User: What surface does this antibody Fv cover on its target, a PqqD family chaperone of lasso peptide biosynthesis from Actinomycetes?

Target: MSVSLAAHVTVVDTDGDAMVLLDERTGKYRQLNPTGALVLRLLLRGATAEDAAAALAERYPQAGAGAGEDVARLLGALRQAGLLRH

Starting Fv: VH: EVQLEESGGGLVTPGGSLRLSCAASGYTSSFHMMSWVRQTPEKRLEWVAFINQSGSKKSYPDTVKGRFTISRDDAKNTLYLQMSSLQSEDTAMYYCTRGEVDGPAYWGRGTTLTVSS VL: QAVVTQESALTTSPGETVTLTCRSSTGAVTKLHPANWVQEKPDHLFTGLIGATNTRSAGVPVRFSGSLIGGKAALTITGAQTEDEAIYFCALQYGTNLVFGGGTKLTVL

Structure prediction before any mutation:
């Protein structure tokens, strides 16, 4: 259940709240907006997907009932891009 | 408002055991990640235990791993720290902390542990 | 393990802007290791001010702000007040691990 970045992935310096992930194998990057960065930081710190969804809904009330799907979608996208440790 | 209250501190001889408790009260929309942090007599802050909301992830620094165990009882809104094999360097004021989205936002008033012969 | 370093003491005056810094021995502070700022007042009264590097906790005055400057985390107090005299700790989040700096004693004269 723990989420971690793949060994070949690093965080690149960014302005503001955004987070950039660099895949060192391919040289490609993925930028996370502030909500995505928040969710990933929580997951890397040991939050469950449910915990991260609750935090997202609290910080961004508009996400409400959809926060769980937003977290799942982010995780799916990161896994599909090979950015998370299997 | 969130209120955290630690209890269970006291005087223990080296090698002893003690359990700290932290009662949470006030209105909160959900139970979040919690930690124990201690302040040594030298006024240094040290994180000593972490537990996520579900209790499925617990972690500890090497200085206390194997000796300290964090747990939670959500029905009682209580966080615990079971400490064993206590040493003089464990002497500190112990705080429970609650972070929601970000670090330790809420702190209790602390409970004192003294390990002395 | 990372060593987190802060100024031991700073002095300012009411109305002045002061910036406290927080540096990691492992390199530049990034959003992967977000910074948290905690205020200690007498007697052992701890309050979280800033989390996730730049997010102000509820009820914290707007004069407190957090940022990254030159690879360090920074806490800026814009228009310091006498009640801001306190010890300020930063803590960097490494996964589930939280590493505290030694604290900065801020004197407001």
């Amino acid at each position: 259940m723990s989420v971690s970045l793949a060994a070949h992935v690093t965080v690149v310096d960014t302005d503001g709240d955004a987070m950039v992930l660099l895949d060192e194998r391919t040289g490609k990057y993925r930028q996370l907006n502030p909500t995505g960065a928040l969710v990933l930081r929580l997951l890397l710190r040991g939050a469950t997907a449910e915990d991260a969804a609750a935090a997202l809904a609290e910080r961004y009330p508009q996400a409400g009932a959809g926060a769980g799907e937003d977290v799942a979608r982010l995780l799916g996208a990161l896994r599909q891009a090979g950015l998370l440790r299997h | 408002e969130v209120q955290l209250e630690e209890s269970g501190g006291g005087l223990v001889t080296p090698g002893g055991s003690l359990r700290l408790s932290c009662a949470a009260s006030g209105y909160t929309s959900s139970f979040h990640m919690m930690s124990w942090v201690r302040q040594t007599p030298e006024k240094r802050l040290e994180w000593v235990a972490f537990i996520n909301q579900s209790g499925s992830k617990k972690s500890y620094p090497d200085t206390v791993k194997g000796r300290f165990t964090i747990s939670r009882d959500d029905a009682k809104n209580t966080l615990y720290l079971q400490m064993s094999s206590l040493q003089s360097e464990d002497t500190a004021m112990y705080y429970c902390t609650r972070g929601e989205v970000d670090g330790p936002a809420y702190w209790g008033r602390g409970t004192t542990l003294t390990v002395s012969s | 393990q990372a060593v987190v370093t802060q100024e031991s003491a700073l002095t300012t005056s009411p109305g002045e802007t002061v910036t406290l810094t927080c540096r990691s021995s492992t390199g530049a502070v990034t959003k992967l290791h977000p910074a948290n700022w905690v205020q200690e007042k007498p007697d052992h009264l701890f309050t979280g001010l800033i989390g996730a590097t730049n997010t102000r906790s509820a009820g914290v005055p707007v004069r407190f702000s957090g940022s990254l400057i030159g690879g360090k985390a920074a806490l800026t107090i814009t228009g310091a007040q006498t009640e801001d005299e306190a010890i300020y700790f930063c803590a960097l989040q490494y996964g589930t691990n939280l590493v505290f700096g030694g604290g900065t004693k801020l004197t407001v004269l």

Expert: It covers a helical face bearing Arg41, Arg45, Asp51 and Arg59, along with neighbouring strands and loops. All structures and binding effects here are computed, so they may be mistaken.

Heavy and light chain residues carry H: and L:, target residues have no prefix, and numbering is sequential along each chain. Each variant is compared with the reference, the best design so far.

User: Is L:Asn54His expected to increase affinity?

Expert: No, little change is expected, so the reference stays. Both side chains hydrogen-bond from CDR-L2 to Asp17 in a target loop, which suggests either donor will do.

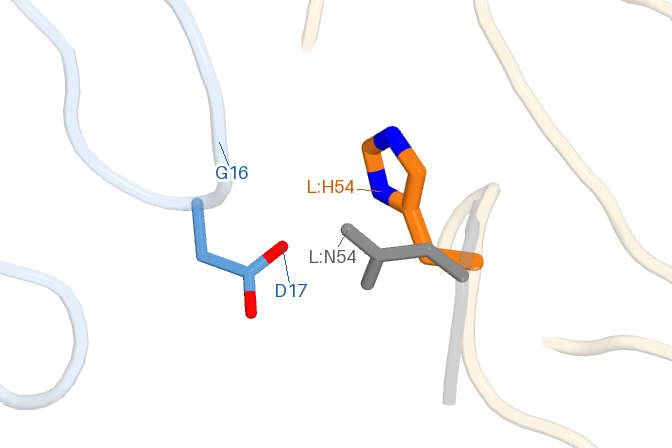
L:Asn54His beside Gly16 and Asp17, with the old side chain gray, the new one orange and target residues blue. Only one of the repeated predictions is pictured each time, with dashes for its possible hydrogen bonds; a bond that most other predictions lack is treated as absent in the text.

User: Should L:Gly95Asp go into affinity maturation?

Expert: No, it is predicted to undermine binding. The CDR-L3 glycine only grazes Leu44 and Arg45. Aspartate might seem a good match for that arginine, but the variant has no reliable pose, so its contacts are unknown.

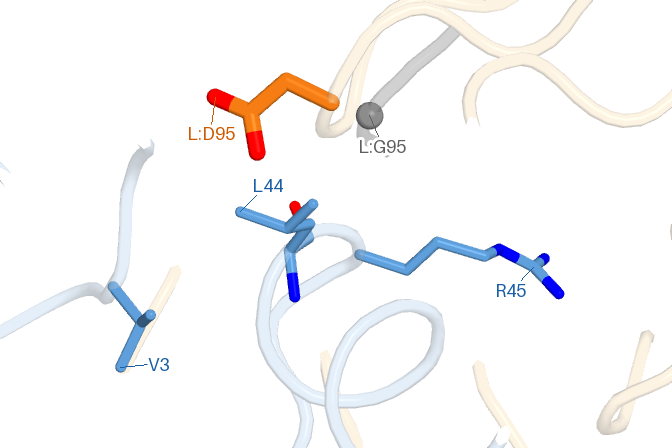
L:Gly95Asp with Val3, Leu44 and Arg45.

User: Would I regret ordering L:Gly95Pro?

Expert: Probably; predicted binding gets worse. Again, the glycine's light contact gives way to an uncertain pose. Both results suggest that this loop needs glycine's small size or backbone freedom.

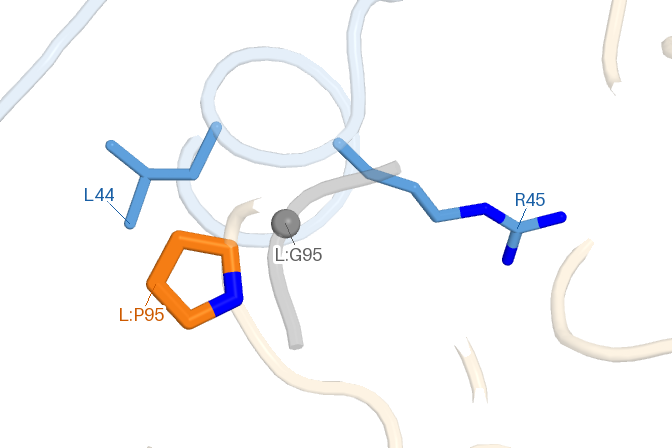
L:Gly95Pro laid onto the reference pose, near Leu44 and Arg45.

User: Is H:Phe50Glu expected to raise affinity?

Expert: Yes, an increase is expected, and it becomes the reference. The CDR-H2 phenylalanine hardly reaches Arg45, whereas glutamate forms a salt bridge with it, the likely source of the gain. Nearby, H:Asn52 switches its hydrogen bond from the Gly46 backbone to Asp51, H:Lys57 meets Thr48, and H:Met33 leaves Ala47.

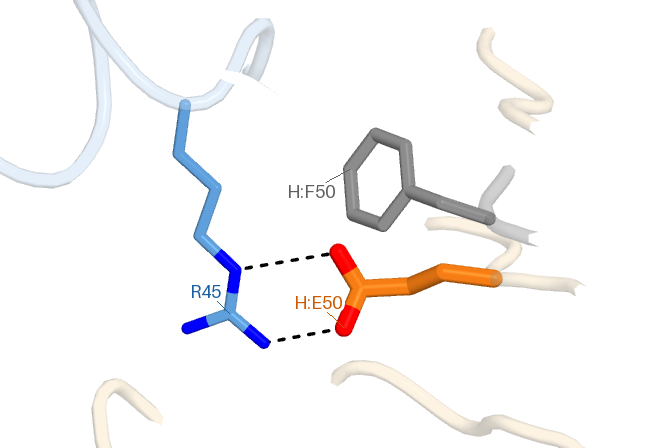
H:Phe50Glu with Arg45.

User: Does L:Leu32Thr belong in the maturation round?

Expert: No, it seems to weaken binding in the model. This CDR-L1 leucine rests against Leu5, Val11 and Met19, while threonine keeps only Val11. A shorter, more polar side chain probably covers this hydrophobic patch poorly, and new heavy chain hydrogen bonds don't make up for it.

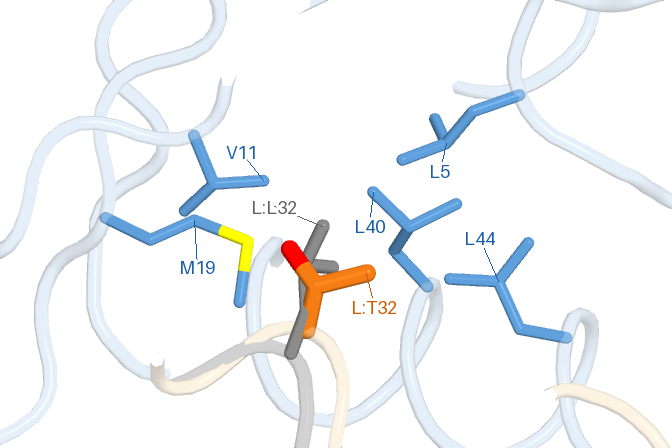
L:Leu32Thr among Leu5, Val11, Met19, Leu40 and Leu44.

User: Would I be sorry I ordered L:Lys31Phe?

Expert: Probably, as modelled binding declines. The CDR-L1 lysine hydrogen-bonds to the backbone of Gly16 and Ala18. Phenylalanine has no side-chain donor and simply lies against Gly16, so this acidic loop appears to prefer the lysine's amine.

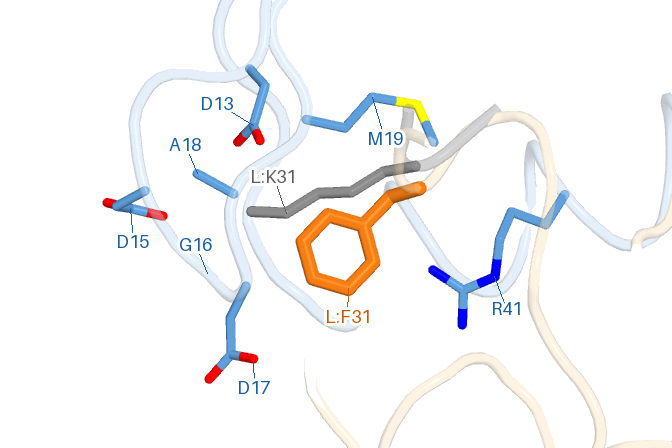
L:Lys31Phe by the loop containing Asp15, Gly16, Asp17 and Ala18.

User: Is higher affinity expected from H:Glu50Tyr?

Expert: No, a decrease is expected. The Arg45 salt bridge is replaced by faint contact with Arg45, Gly46 and Ala47. A neutral hydroxyl on a ring is apparently no substitute for a carboxylate.

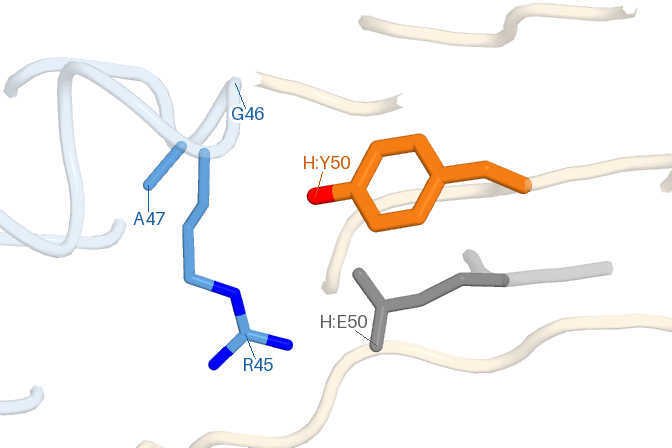
H:Glu50Tyr with Arg45, Gly46 and Ala47.

User: Should L:Pro34Tyr go forward?

Expert: No, the prediction is poorer binding. The CDR-L1 proline sits against Arg41. Tyrosine keeps that contact, hydrogen-bonds to the Arg41 backbone and reaches Arg45. However, L:Lys31 loses its bond to Ala18, H:Val101 loses its backbone bond to Arg45, and L:Leu32 shifts from Leu5 toward Arg41 and Leu44. The larger ring may gain its contacts by unsettling its neighbours.

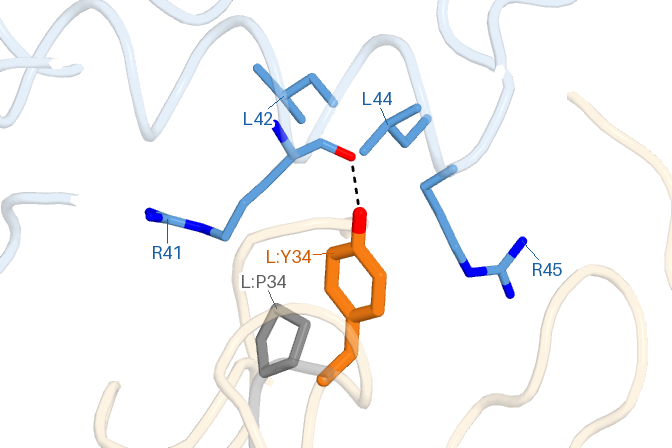
L:Pro34Tyr with Arg41, Leu42, Leu44 and Arg45.

User: Is L:Thr96Tyr an order I'd regret?

Expert: Probably; binding is predicted to fall. In CDR-L3, threonine skims Leu44, Arg45 and Gly46, and tyrosine skims only the first two. The extra bulk adds no firm contact, but that small difference doesn't really explain the decline.

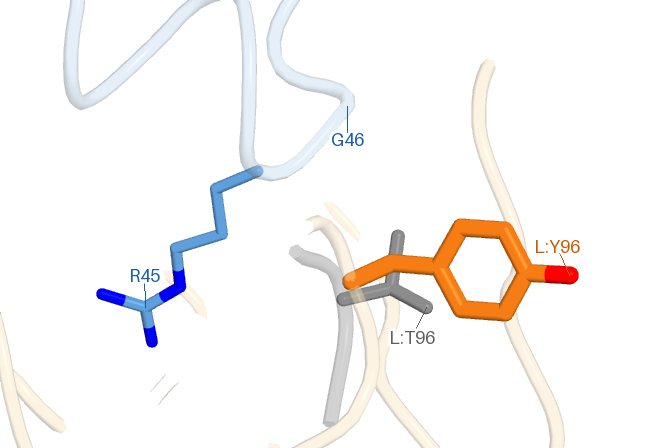
L:Thr96Tyr near Arg45 and Gly46.

User: Is H:Phe31Leu expected to strengthen binding?

Expert: No, a large decrease is expected. The CDR-H1 phenylalanine nestles against Leu42, Asp51, Ala54 and Ala55, and with leucine no dependable pose emerges. The broad ring may be an anchor that a smaller hydrophobic side chain cannot replace.

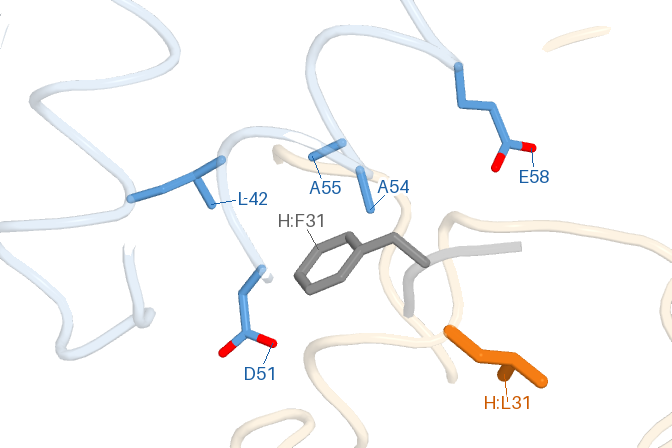
H:Phe31Leu with Leu42, Asp51, Ala54, Ala55 and Glu58.

User: Should H:Met33Phe go into maturation?

Expert: Yes, it is predicted to boost binding, and it joins H:Glu50 in the new reference. The CDR-H1 methionine only brushes Arg45, whereas phenylalanine packs against Arg45 and Ala47. A flat, rigid ring plausibly fits better along the arginine. The gain comes even though H:Phe31 loses Leu42 and H:Val101 loses its backbone bond to Arg45.

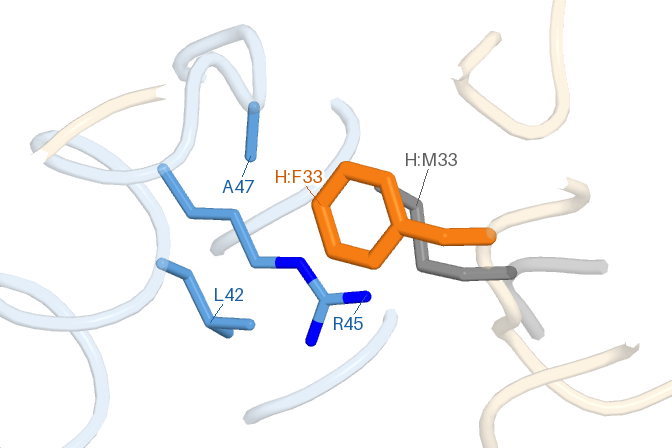
H:Met33Phe with Leu42, Arg45 and Ala47.

User: Would I regret L:Thr30Asn?

Expert: Not really; predicted binding is about the same, and the reference stays. The CDR-L1 threonine lightly touches Val11 and Asp13. Asparagine settles against Val11 and H:Val101 picks up Leu42, but these contacts seem to add little.

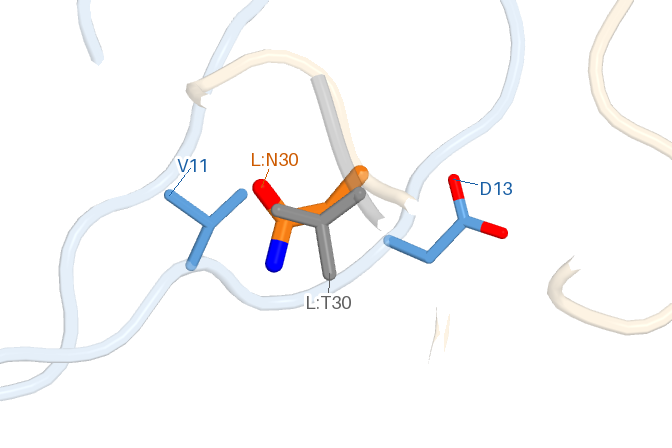
L:Thr30Asn beside Val11 and Asp13.

User: Is an affinity gain expected from H:Glu50Thr?

Expert: No, a loss is expected. Short, neutral threonine gives up the Arg45 salt bridge and makes no lasting target contact. H:Phe31 and H:Val101 recover the contacts they lost earlier, but the salt bridge appears to matter more.

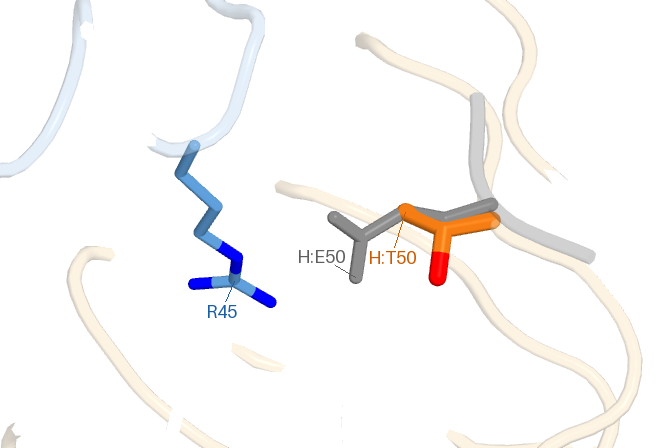
H:Glu50Thr with Arg45.

User: Is H:Ser59Arg one for the maturation round?

Expert: No, it looks harmful to binding in the prediction. The CDR-H2 serine has no consistent target contact, and arginine just reaches Gly46. Positive charge near Arg45 could be unfavorable, though the contacts don't establish a cause.

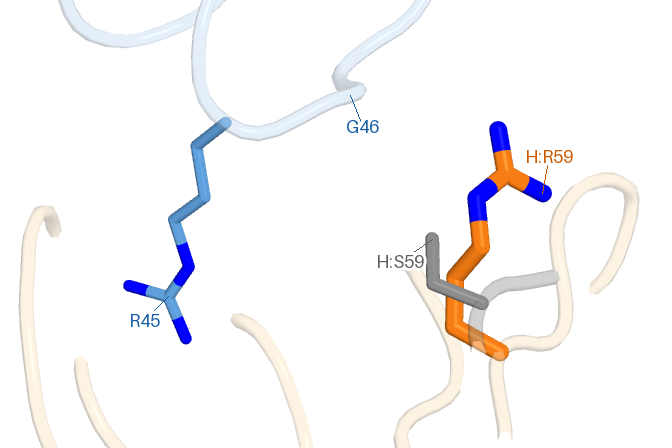
H:Ser59Arg near Arg45 and Gly46.

User: Would ordering H:Gly99Asp be a mistake for binding?

Expert: No, it improves predicted binding and becomes the reference, keeping H:Phe33 and H:Glu50. The CDR-H3 glycine has no stable target contact, whereas aspartate lies against Arg45 and gives it another salt bridge. Arginine's guanidinium can engage more than one carboxylate, which probably explains the gain. H:Ser29 also bonds to Glu58, and H:Phe31 regains Leu42.

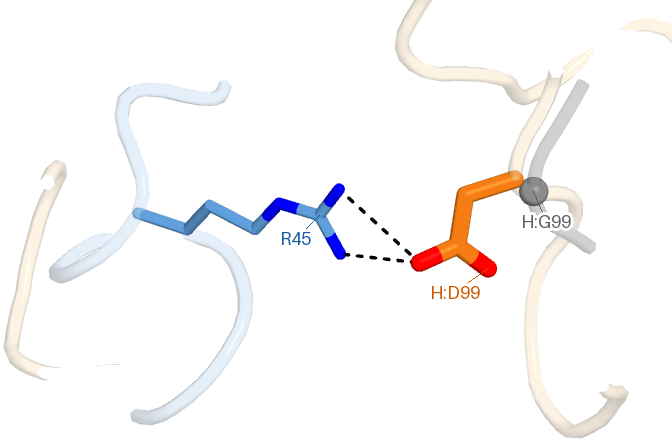
H:Gly99Asp with Arg45.

User: Is the reversion H:Glu50Phe expected to increase affinity?

Expert: No, a decrease is expected. Phenylalanine again hardly reaches Arg45. H:Lys57 and L:Gln93 gain hydrogen bonds to Ser2 and Arg45, while L:Pro34 loses Arg41. The glutamate's salt bridge seems valuable even with H:Asp99 present.

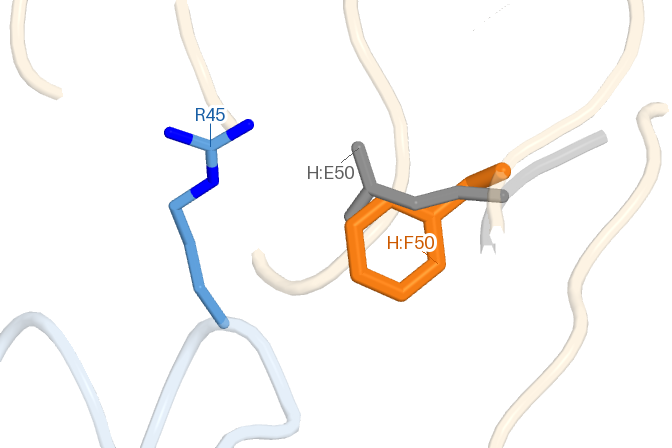
H:Glu50Phe with Arg45.

User: Should L:Leu32Pro go into maturation?

Expert: No, it is predicted to undermine binding severely. Leucine here contacts Val11, Met19 and Leu40. Proline keeps the first two but loses Leu40, while L:Thr30 and L:Lys31 pick up Asp13 and L:Thr96 leaves Arg45. Like threonine, it probably underfills the patch, and its constrained backbone may also distort CDR-L1.

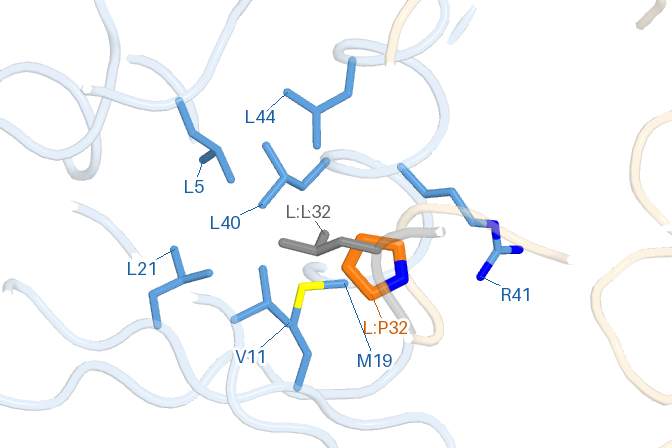
L:Leu32Pro among Leu5, Val11, Met19, Leu21 and Leu40.

User: Which design comes out best overall?

Expert: The one combining H:Phe50Glu, H:Met33Phe and H:Gly99Asp, with the light chain unchanged. It is predicted to bind far better than the starting design, with moderate confidence in the modelled interface.

Final Fv: VH: EVQLEESGGGLVTPGGSLRLSCAASGYTSSFHFMSWVRQTPEKRLEWVAEINQSGSKKSYPDTVKGRFTISRDDAKNTLYLQMSSLQSEDTAMYYCTRDEVDGPAYWGRGTTLTVSS VL: QAVVTQESALTTSPGETVTLTCRSSTGAVTKLHPANWVQEKPDHLFTGLIGATNTRSAGVPVRFSGSLIGGKAALTITGAQTEDEAIYFCALQYGTNLVFGGGTKLTVL

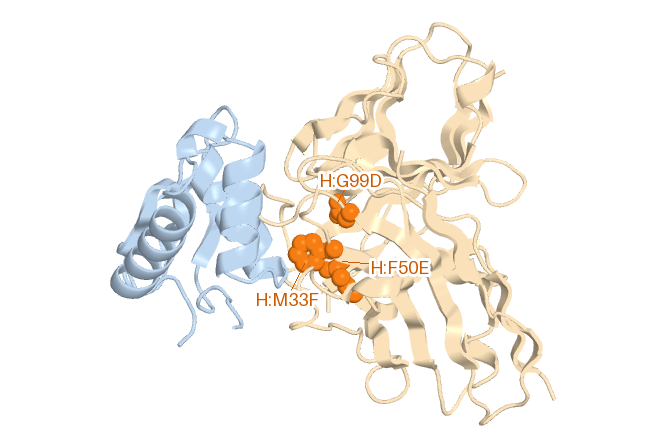
The final complex, with the target pale blue, the binder pale orange and side chains that differ from the start as orange spheres.

User: What does this target want from a binder?

Expert: The predictions favor surrounding Arg45 with carboxylates from H:Glu50 and H:Asp99 and an aromatic ring from H:Phe33. On either side, they favor H:Phe31 against Leu42, Asp51 and Ala55, and L:Leu32 in the hydrophobic patch of Val11, Met19 and Leu40. L:Lys31 supplies a donor for the backbone around Gly16. H:Asp102 pairs with Arg59, and H:Ser29 and H:Ser30 bond to Glu58, though no variant tests these three. L:Thr30 and L:Asn54 each tolerate the polar replacement tried.

The predictions argue against neutral residues in place of H:Glu50, smaller ones in place of H:Phe31 or L:Leu32, and arginine in place of H:Ser59. They also disfavor replacing L:Gly95, or putting aromatic rings in place of L:Lys31, L:Pro34 or L:Thr96. Charge and bulk appear to help only where they reach a suitable partner without disturbing the loops around them.